Side-chain swaps in a nanobody directed at MraZ

The site on MraZ, a bacterial transcriptional regulator, poses a problem of mixed chemistry. A binder must cover aliphatic and aromatic side chains, accommodate both positive and negative charges, and meet the polar backbone of a strand. All structures and binding outcomes here are computed, and none comes from an assay.

Target: MFLGTYTPKLDDKGRLTLPAKFRDALAGGLMVTKSQDHSLAVYPRAAFEQLARRASKAPRSNPEARAFLRNLAAGTDEQHPDSQGRITLSADHRRYASLSKDCVVIGAVDYLEIWDAQAWQNYQQIHEENFSAASDEALGDIF

Starting nanobody: EVQLVESGGGVVQPGGSLRLSCVASRIISELDLMAWYRQTPGNQRDWLATILGNFMADYADSVKGRFTVSRDNAKNTVYLQMNSLRPEDTALYYCRDVLDDYWGQGTLVTVSS

In silico complex, binder last:
Amino acid sequence: MFLGTYTPKLDDKGRLTLPAKFRDALAGGLMVTKSQDHSLAVYPRAAFEQLARRASKAPRSNPEARAFLRNLAAGTDEQHPDSQGRITLSADHRRYASLSKDCVVIGAVDYLEIWDAQAWQNYQQIHEENFSAASDEALGDIF
Amino acid sequence: EVQLVESGGGVVQPGGSLRLSCVASRIISELDLMAWYRQTPGNQRDWLATILGNFMADYADSVKGRFTVSRDNAKNTVYLQMNSLRPEDTALYYCRDVLDDYWGQGTLVTVSS
């Protein structure tokens, strides 16, 4: 289970130190992939293996699941954190997420997200506005 | 067994928007692969979009840029936001739990002037 928000820095070699509390969950290996919000998703290798096993047990041939897994695997970089808990983000991944020196790592329960710090601040502002608007609508109809 | 219930279908003019919802009877996890399909009479179901967790999605070329799949884990719900709707988008829309192979009952979308 991955919880909390952390602000690591990306070094000159593209390395990022993972939060210490997440290292045991990722010690068996991890996967880094592109997320649809122009961030990166990091999840345990075991989670990908579980997904693949479930796809192989589908009651019928499932071409959508296979096609999705192929696309996921093609965009995914498998790594093992080093002795200091660092991973190296590929140039392609750093470009995709527009990562600068200041990064944010977010626990998303079953996986981590890696964001550029400014991009995360912008994302939060948009979502805080949407949440406030939705809450106002929900409370606006008092019978 | 898992039940999937779609809603949000209706009649809309060309160029309009609709948001479909799919509520699952069990908690859908970040490792569940959820998808949207549509079907016109006499044809097979056409794949539209697939989402893994809330971080990775893929789309059919026919809807890329117009449709967005998303999910709300707190509500156990998957969404399909459909923008710039066209008459050819008229169909019965289905939600699917791809890995466990469960289908919803469908919700009808009609795009007409």
């Amino acid at each position: 289970m991955f919880l909390g928000t952390y602000t690591p820095k990306l070094d000159d070699k593209g390395r990022l130190t993972l939060p210490a509390k997440f290292r045991d969950a990722l010690a068996g290996g991890l996967m880094v992939t592109k997320s649809q919000d122009h961030s990166l998703a990091v999840y345990p290798r075991a989670a990908f293996e579980q997904l693949a096993r479930r796809a192989s047990k589908a009651p019928r041939s499932n071409p959508e699941a296979r096609a999705f897994l192929r696309n996921l695997a093609a965009g995914t970089d498998e790594q093992h954190p080093d002795s200091q808990g660092r991973i190296t983000l590929s140039a392609d991944h750093r470009r995709y997420a527009s990562l600068s020196k200041d990064c944010v790592v977010i626990g998303a329960v079953d996986y981590l997200e890696i964001w550029d710090a400014q991009a995360w601040q912008n994302y939060q502002q948009i979502h805080e506005e949407n949440f406030s608007a939705a809450s106002d609508e929900a409370l606006g109809d008092i019978f | 067994e898992v039940q999937l219930v779609e809603s949000g279908g209706g009649v809309v003019q060309p160029g309009g928007s609709l948001r479909l919802s799919c509520v699952a009877s069990r908690i859908i996890s970040e490792l569940d692969l959820m998808a949207w399909y549509r079907q016109t009479p006499g044809n097979q179901r056409d794949w539209l979009a697939t989402i893994l967790g809330n971080f990775m999605a893929d789309y059919a070329d026919s809807v890329k840029g117009r449709f967005t799949v998303s999910r709300d884990n707190a509500k156990n719900t998957v969404y399909l936001q459909m923008n710039s709707l066209r008459p050819e988008d008229t169909a019965l829309y289905y939600c699917r739990d791809v890995l466990d192979d469960y289908w919803g009952q469908g919700t009808l979308v009609t795009v007409s002037s």

Numbering is sequential along each chain, without an antibody numbering scheme. At the start, binder L33, T50, L52, M56 and D58 surround the target's helical F68, while binder F55 meets the strand at S35 and Q36. Binder D32 and D100 form salt bridges with target R54, as binder R96 does with target E64. Swaps are always in the binder and are made on the current lead, initially this design.

Variant 1. Next to the current lead, the N54P variant is predicted to bind MraZ worse. In CDR2, N54 only grazes target Q36 and Y111, whereas proline packs against Y43 and Y111 and makes backbone hydrogen bonds with S35 and Q36. However, binder F55 loses its bond to target S35, M56 leaves target F68, and E30 leaves target D110. These losses may outweigh the local gain, and the swap is dropped.

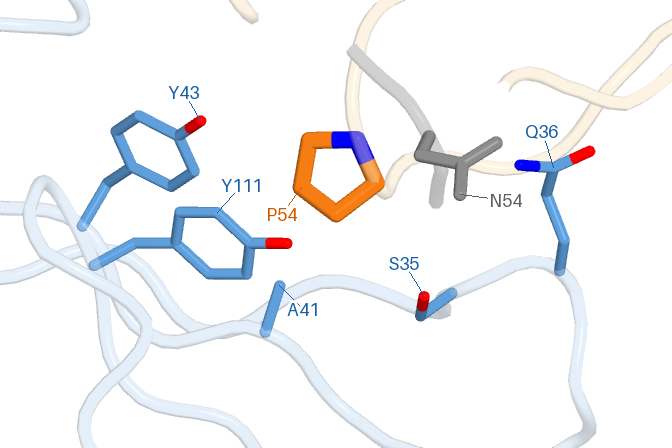
N54P beside target S35, Q36, Y43 and Y111, with the old side chain in gray, the new one in orange and target residues in blue. The close-ups each come from a single predicted structure, whose polar contacts are dashed; the discussion ignores those that don't recur across predictions.

Variant 2. The complex bearing R96M is likely about as tight as that of the current lead. Methionine in CDR3 gives up the salt bridge to target E64 and hardly reaches N62. Binder Y37 moves its hydrogen bond from target E64 to N62, D58 loses its bond to target N71, and L33 and L52 gain packing on target L69 and L72. Gains and losses appear to balance, and R96 stays.

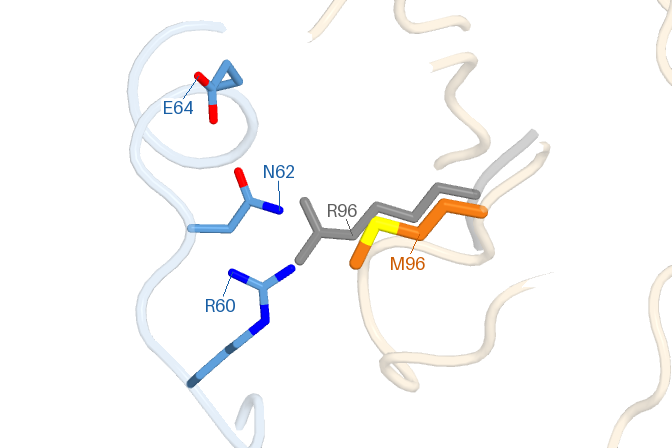
R96M with target R60, N62 and E64.

Variant 3. For L33Y, predicted affinity declines sharply from the current lead. The CDR1 leucine rests on target A65 and F68, but the tyrosine variant yields no reliable pose. A larger ring with a hydroxyl may not fit against this nonpolar helical surface. L33 is retained.

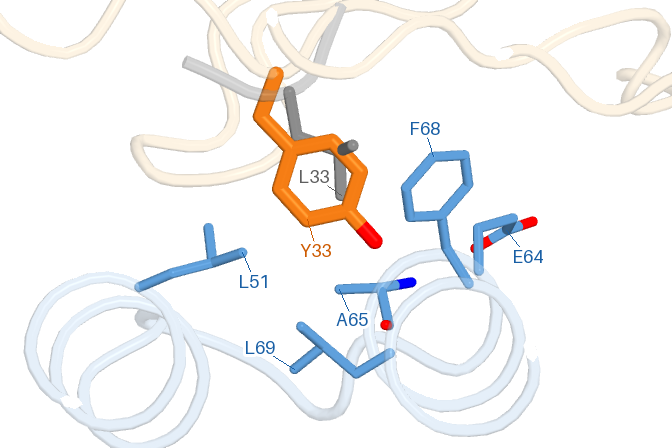
L33Y laid onto the earlier design's pose, near target A65, F68 and L69.

Variant 4. The binder with L52F/M56L/A57S is predicted to underperform the current lead. Beforehand, L52 packs against target L51 and F68, M56 covers F68, N71 and L72, and A57 makes only marginal contact. The variant cannot be placed with confidence. Reshaping the hydrophobic contact around F68 is a possible cause, but no single swap can be blamed, and none is kept.

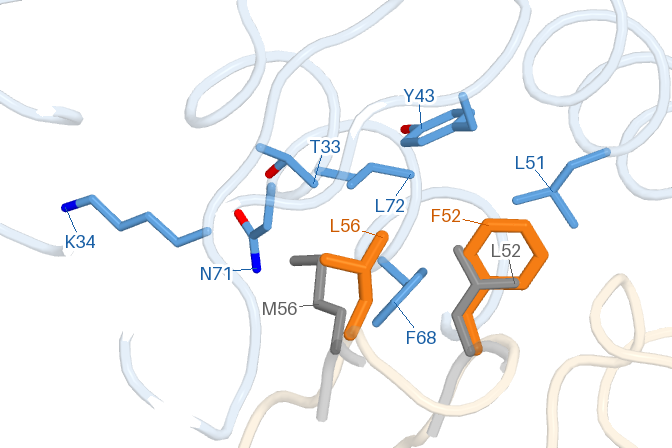
L52F and M56L among target L51, F68, N71 and L72.

Variant 5. Compared with the current lead, E30N is expected to bind less well. The CDR1 glutamate lies against the target's loop residues D110 and Y111, and with asparagine the pose becomes uncertain. The contacts do not explain the decline, and the swap is discarded.

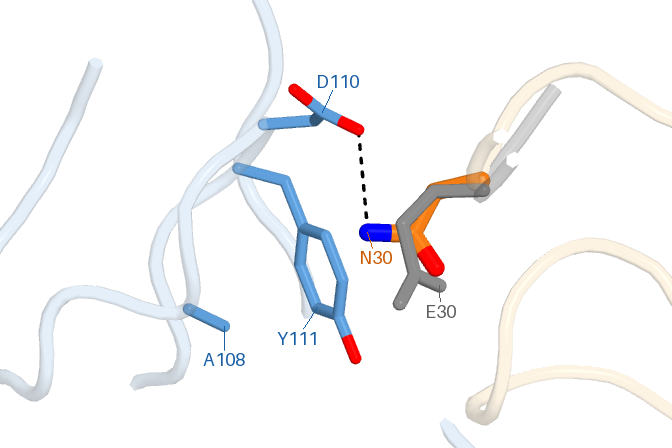
E30N near target A108, D110 and Y111.

Variant 6. The complex bearing L31W is likely tighter than that of the current lead. Tryptophan in CDR1 preserves leucine's packing on target A47 and its backbone hydrogen bond to R54, and also reaches Y43. The broad indole ring plausibly buries more surface by spanning helix and strand. This variant becomes the current lead.

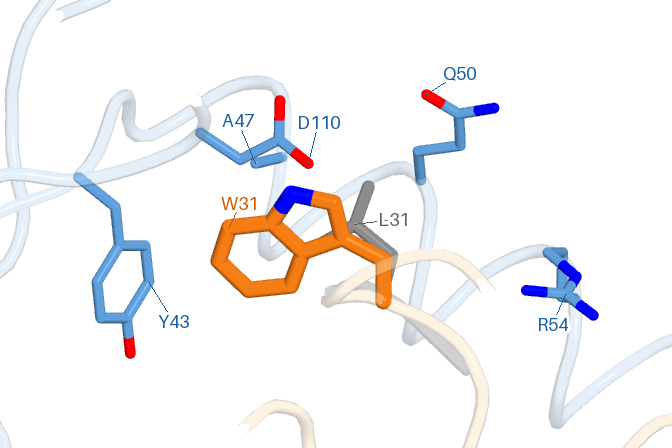
L31W with target Y43, A47 and R54.

Variant 7. For R96K, predicted affinity shows no real departure from the current lead. Lysine retains the positive charge but loses the salt bridge to target E64 and only brushes N62. Together with R96M, this suggests that the bridge contributes little overall. The lead keeps R96.

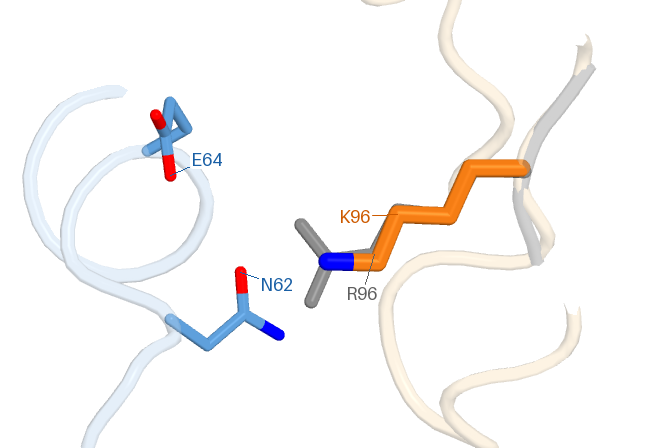
R96K beside target N62 and E64.

Variant 8. The binder with T50S is predicted to match the current lead. Serine packs against target F68 as threonine does, so the extra methyl group seems dispensable at this CDR2 position. The swap is not adopted.

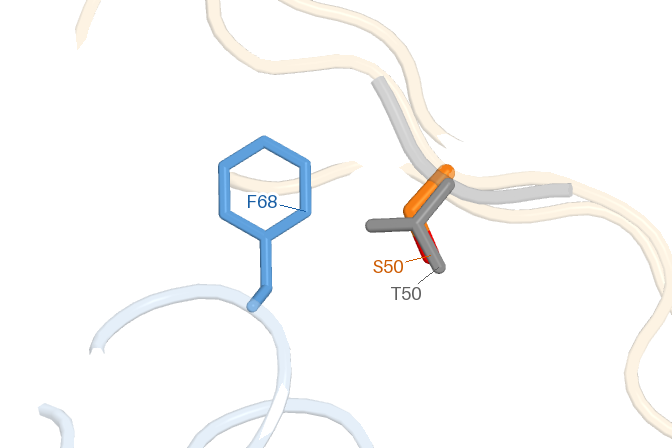
T50S against target F68.

Variant 9. Next to the current lead, the D32W variant binds worse in the model. The CDR1 aspartate forms a salt bridge with target R54, while tryptophan finds no stable contact. Losing a charge pair without gaining any packing probably accounts for the decline. D32 stays.

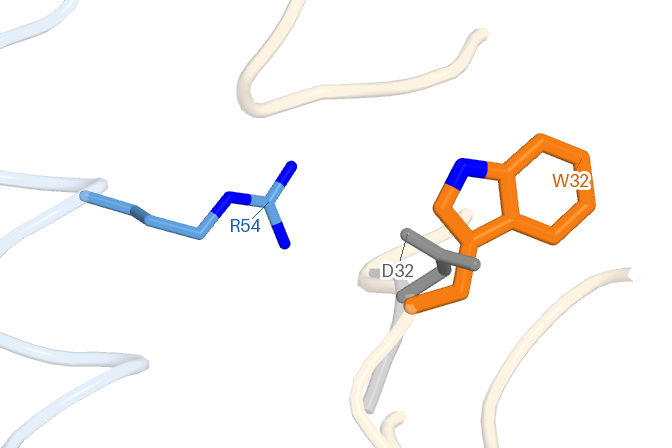
D32W near target R54.

Variant 10. The complex bearing L52K is likely much looser than that of the current lead. Leucine sits against target L51 and F68, and the lysine variant has no dependable pose. Burying a charge between these nonpolar side chains would be costly, which may explain the size of the loss. L52 is retained.

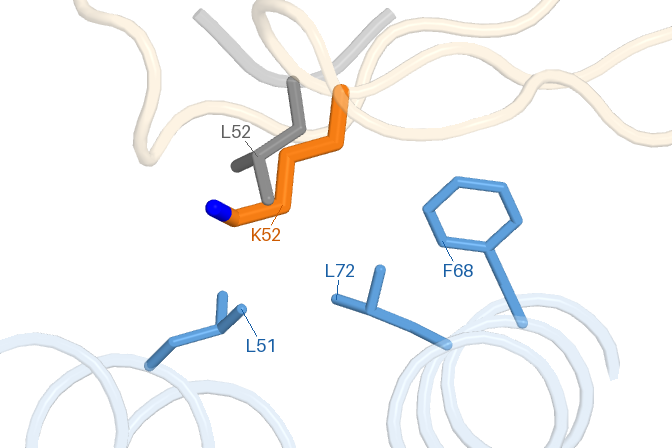
L52K with target L51, F68 and L72.

Variant 11. For E30V, predicted affinity improves on the current lead. Valine packs against target D110 and Y111, just as glutamate does, so the contacts alone do not explain the gain. A compact side chain may sit well here, although the asparagine result shows that shortening is not enough. The variant, carrying V30 and W31, becomes the current lead.

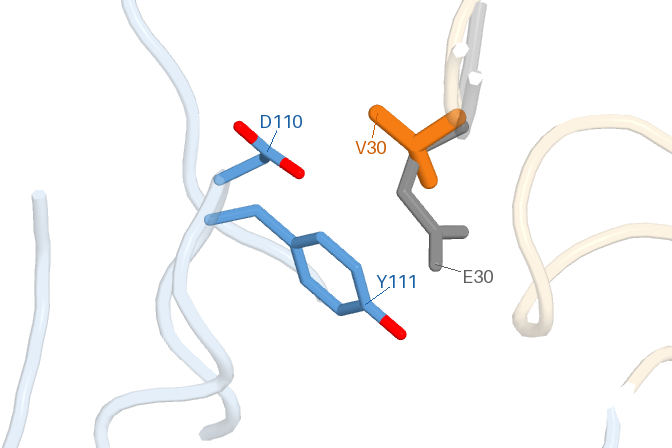
E30V beside target D110 and Y111.

Variant 12. The binder with T50G/I51V/F55L is expected to underperform the current lead. Glycine largely withdraws from target F68, and position 51 remains peripheral. F55 packs on target S35, A41, Y43 and Y111 and bonds to the backbone at S35 and Q36; leucine merely skims this surface, and binder N54 takes over the hydrogen bonds. Lost packing is a plausible cause, though the swaps are not separated. None is carried forward.

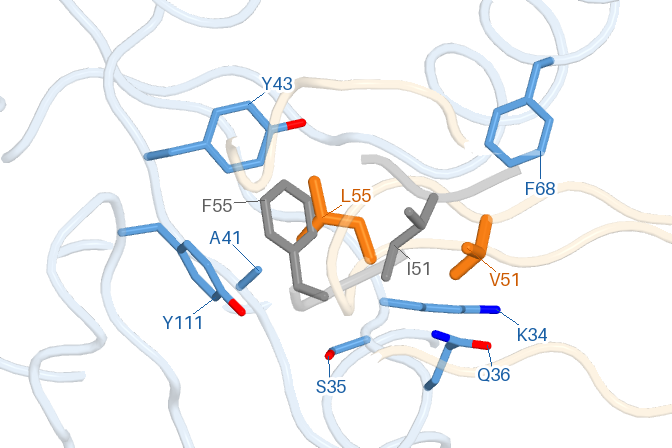
F55L and I51V with target S35, Q36, A41, Y43, F68 and Y111.

Variant 13. Against the current lead, which now includes V30, L52K is again predicted to bind far worse. Leucine's contact with target L51 and F68 gives way to an unresolved pose. The repeat supports a need for nonpolar character here, and L52 stays.

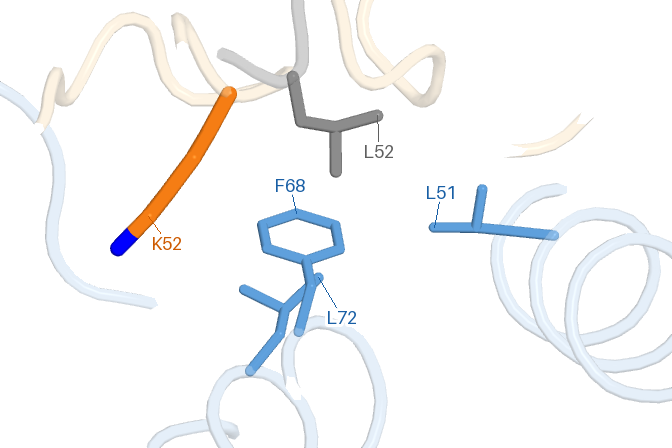
L52K near target L51, F68 and L72.

Variant 14. The complex bearing V30R/W31L/A57T is likely looser than that of the current lead. The binder adopts a different pose. Position 30 leaves target D110 and Y111, placing arginine near the like-charged R70. Position 31 trades target Y43, A47 and R54 for A73, and T57 has no lasting contact. Undoing the favorable tryptophan swap may contribute, but its share is unknown. The lead is unchanged.

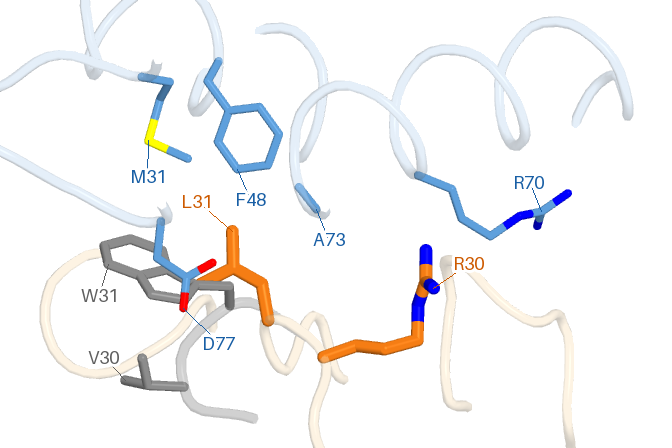
W31L and V30R with target F48, R70 and A73, the old binder being laid onto the new pose.

Variant 15. For V30D, predicted affinity is about level with the current lead. Aspartate keeps the packing on target D110 and Y111 but brings a negative charge close to D110. Binder W31 gains contact with that residue, and binder N54 gains a backbone hydrogen bond to target Q36, perhaps offsetting the repulsion. Charge removal alone is therefore an unlikely explanation for valine's advantage over glutamate. V30 stays.

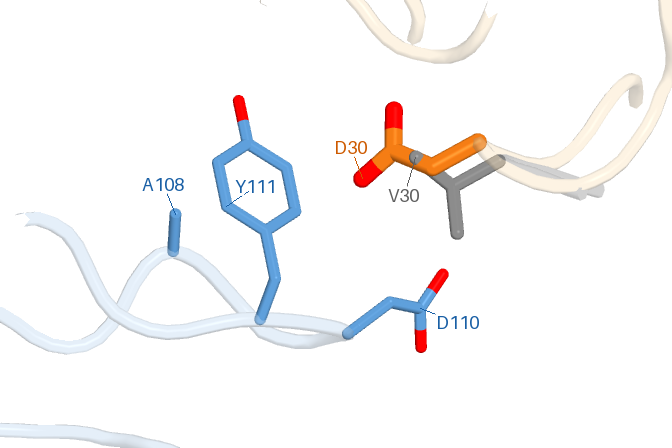
V30D with target A108, D110 and Y111.

Variant 16. The binder with T50R/L52S/L99Q is predicted to fall far short of the current lead. In the lead, T50 and L52 cover target F68, L52 also meets L51, and L99 in CDR3 packs on target R54 and A55. No credible pose emerges with the swaps. Together they put charged or polar groups at packing positions, which probably disrupts the interface, though their separate effects are unknown. All are dropped.

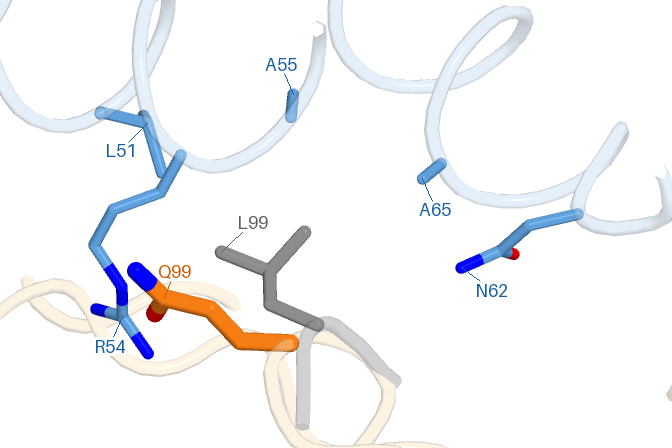
L99Q laid onto the earlier design's pose, near target R54, A55 and A65.

Variant 17. Next to the current lead, the N54P/A57P/V98S variant is predicted to bind better. Positions 54 and 57, previously marginal, now engage the strand: P54 packs on target S35 and Y111 and pairs with the Q36 backbone, while P57 packs on Q36. Binder F55 gains target L72, leaves Y111 and changes its hydrogen bonding to Q36, and binder M56 moves from target F68 to Q36. S98 gives up valine's packing on target A65 and its backbone bond to N62. The prolines may stiffen CDR2 in a suitable shape, but N54P alone fares worse on the starting design, so only the combination can be credited. All three swaps are kept.

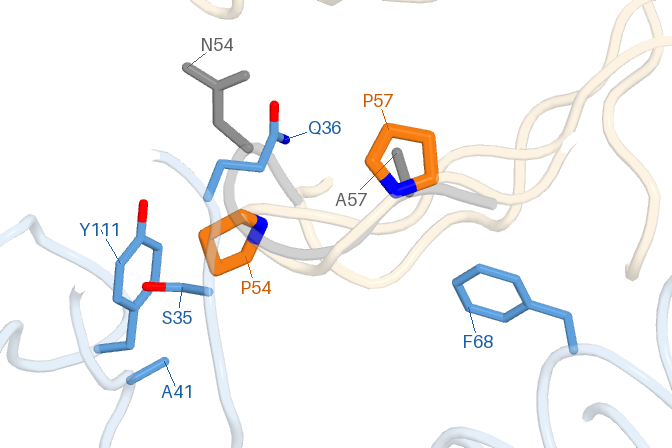
N54P and A57P with target S35, Q36, F68 and Y111.

The best design overall is this last variant, E30V/L31W/N54P/A57P/V98S relative to the start. It is predicted to bind far better than the starting nanobody, and its interface is modelled with confidence.

Final nanobody: EVQLVESGGGVVQPGGSLRLSCVASRIISVWDLMAWYRQTPGNQRDWLATILGPFMPDYADSVKGRFTVSRDNAKNTVYLQMNSLRPEDTALYYCRDSLDDYWGQGTLVTVSS

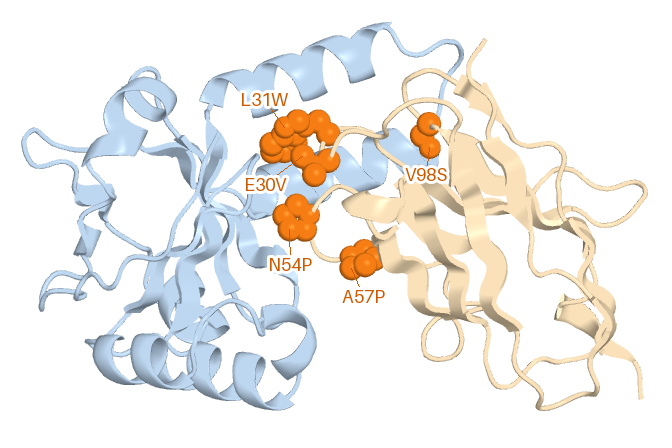
The final complex, with the target in pale blue, the binder in pale orange and side chains that differ from the start as orange spheres.

For this target, the predictions favor a hydrophobic center, with binder leucines at 33 and 52 against target A65, F68 and L51. Threonine or serine serves at binder position 50. They favor tryptophan at 31 across target Y43 and A47, and aspartate at 32 opposite target R54, which binder L99 and D100 also contact. Valine or aspartate suits binder position 30 beside target D110. Along the target strand, the preferred arrangement retains binder F55 between P54 and P57, a pair supported only in combination with S98. Binder position 96 tolerates arginine, lysine or methionine and does not appear to need a salt bridge. The predictions argue most strongly against lysine at 52, tyrosine at 33 and simultaneous polar swaps at 50, 52 and 99, and also against tryptophan at 32 and asparagine at 30.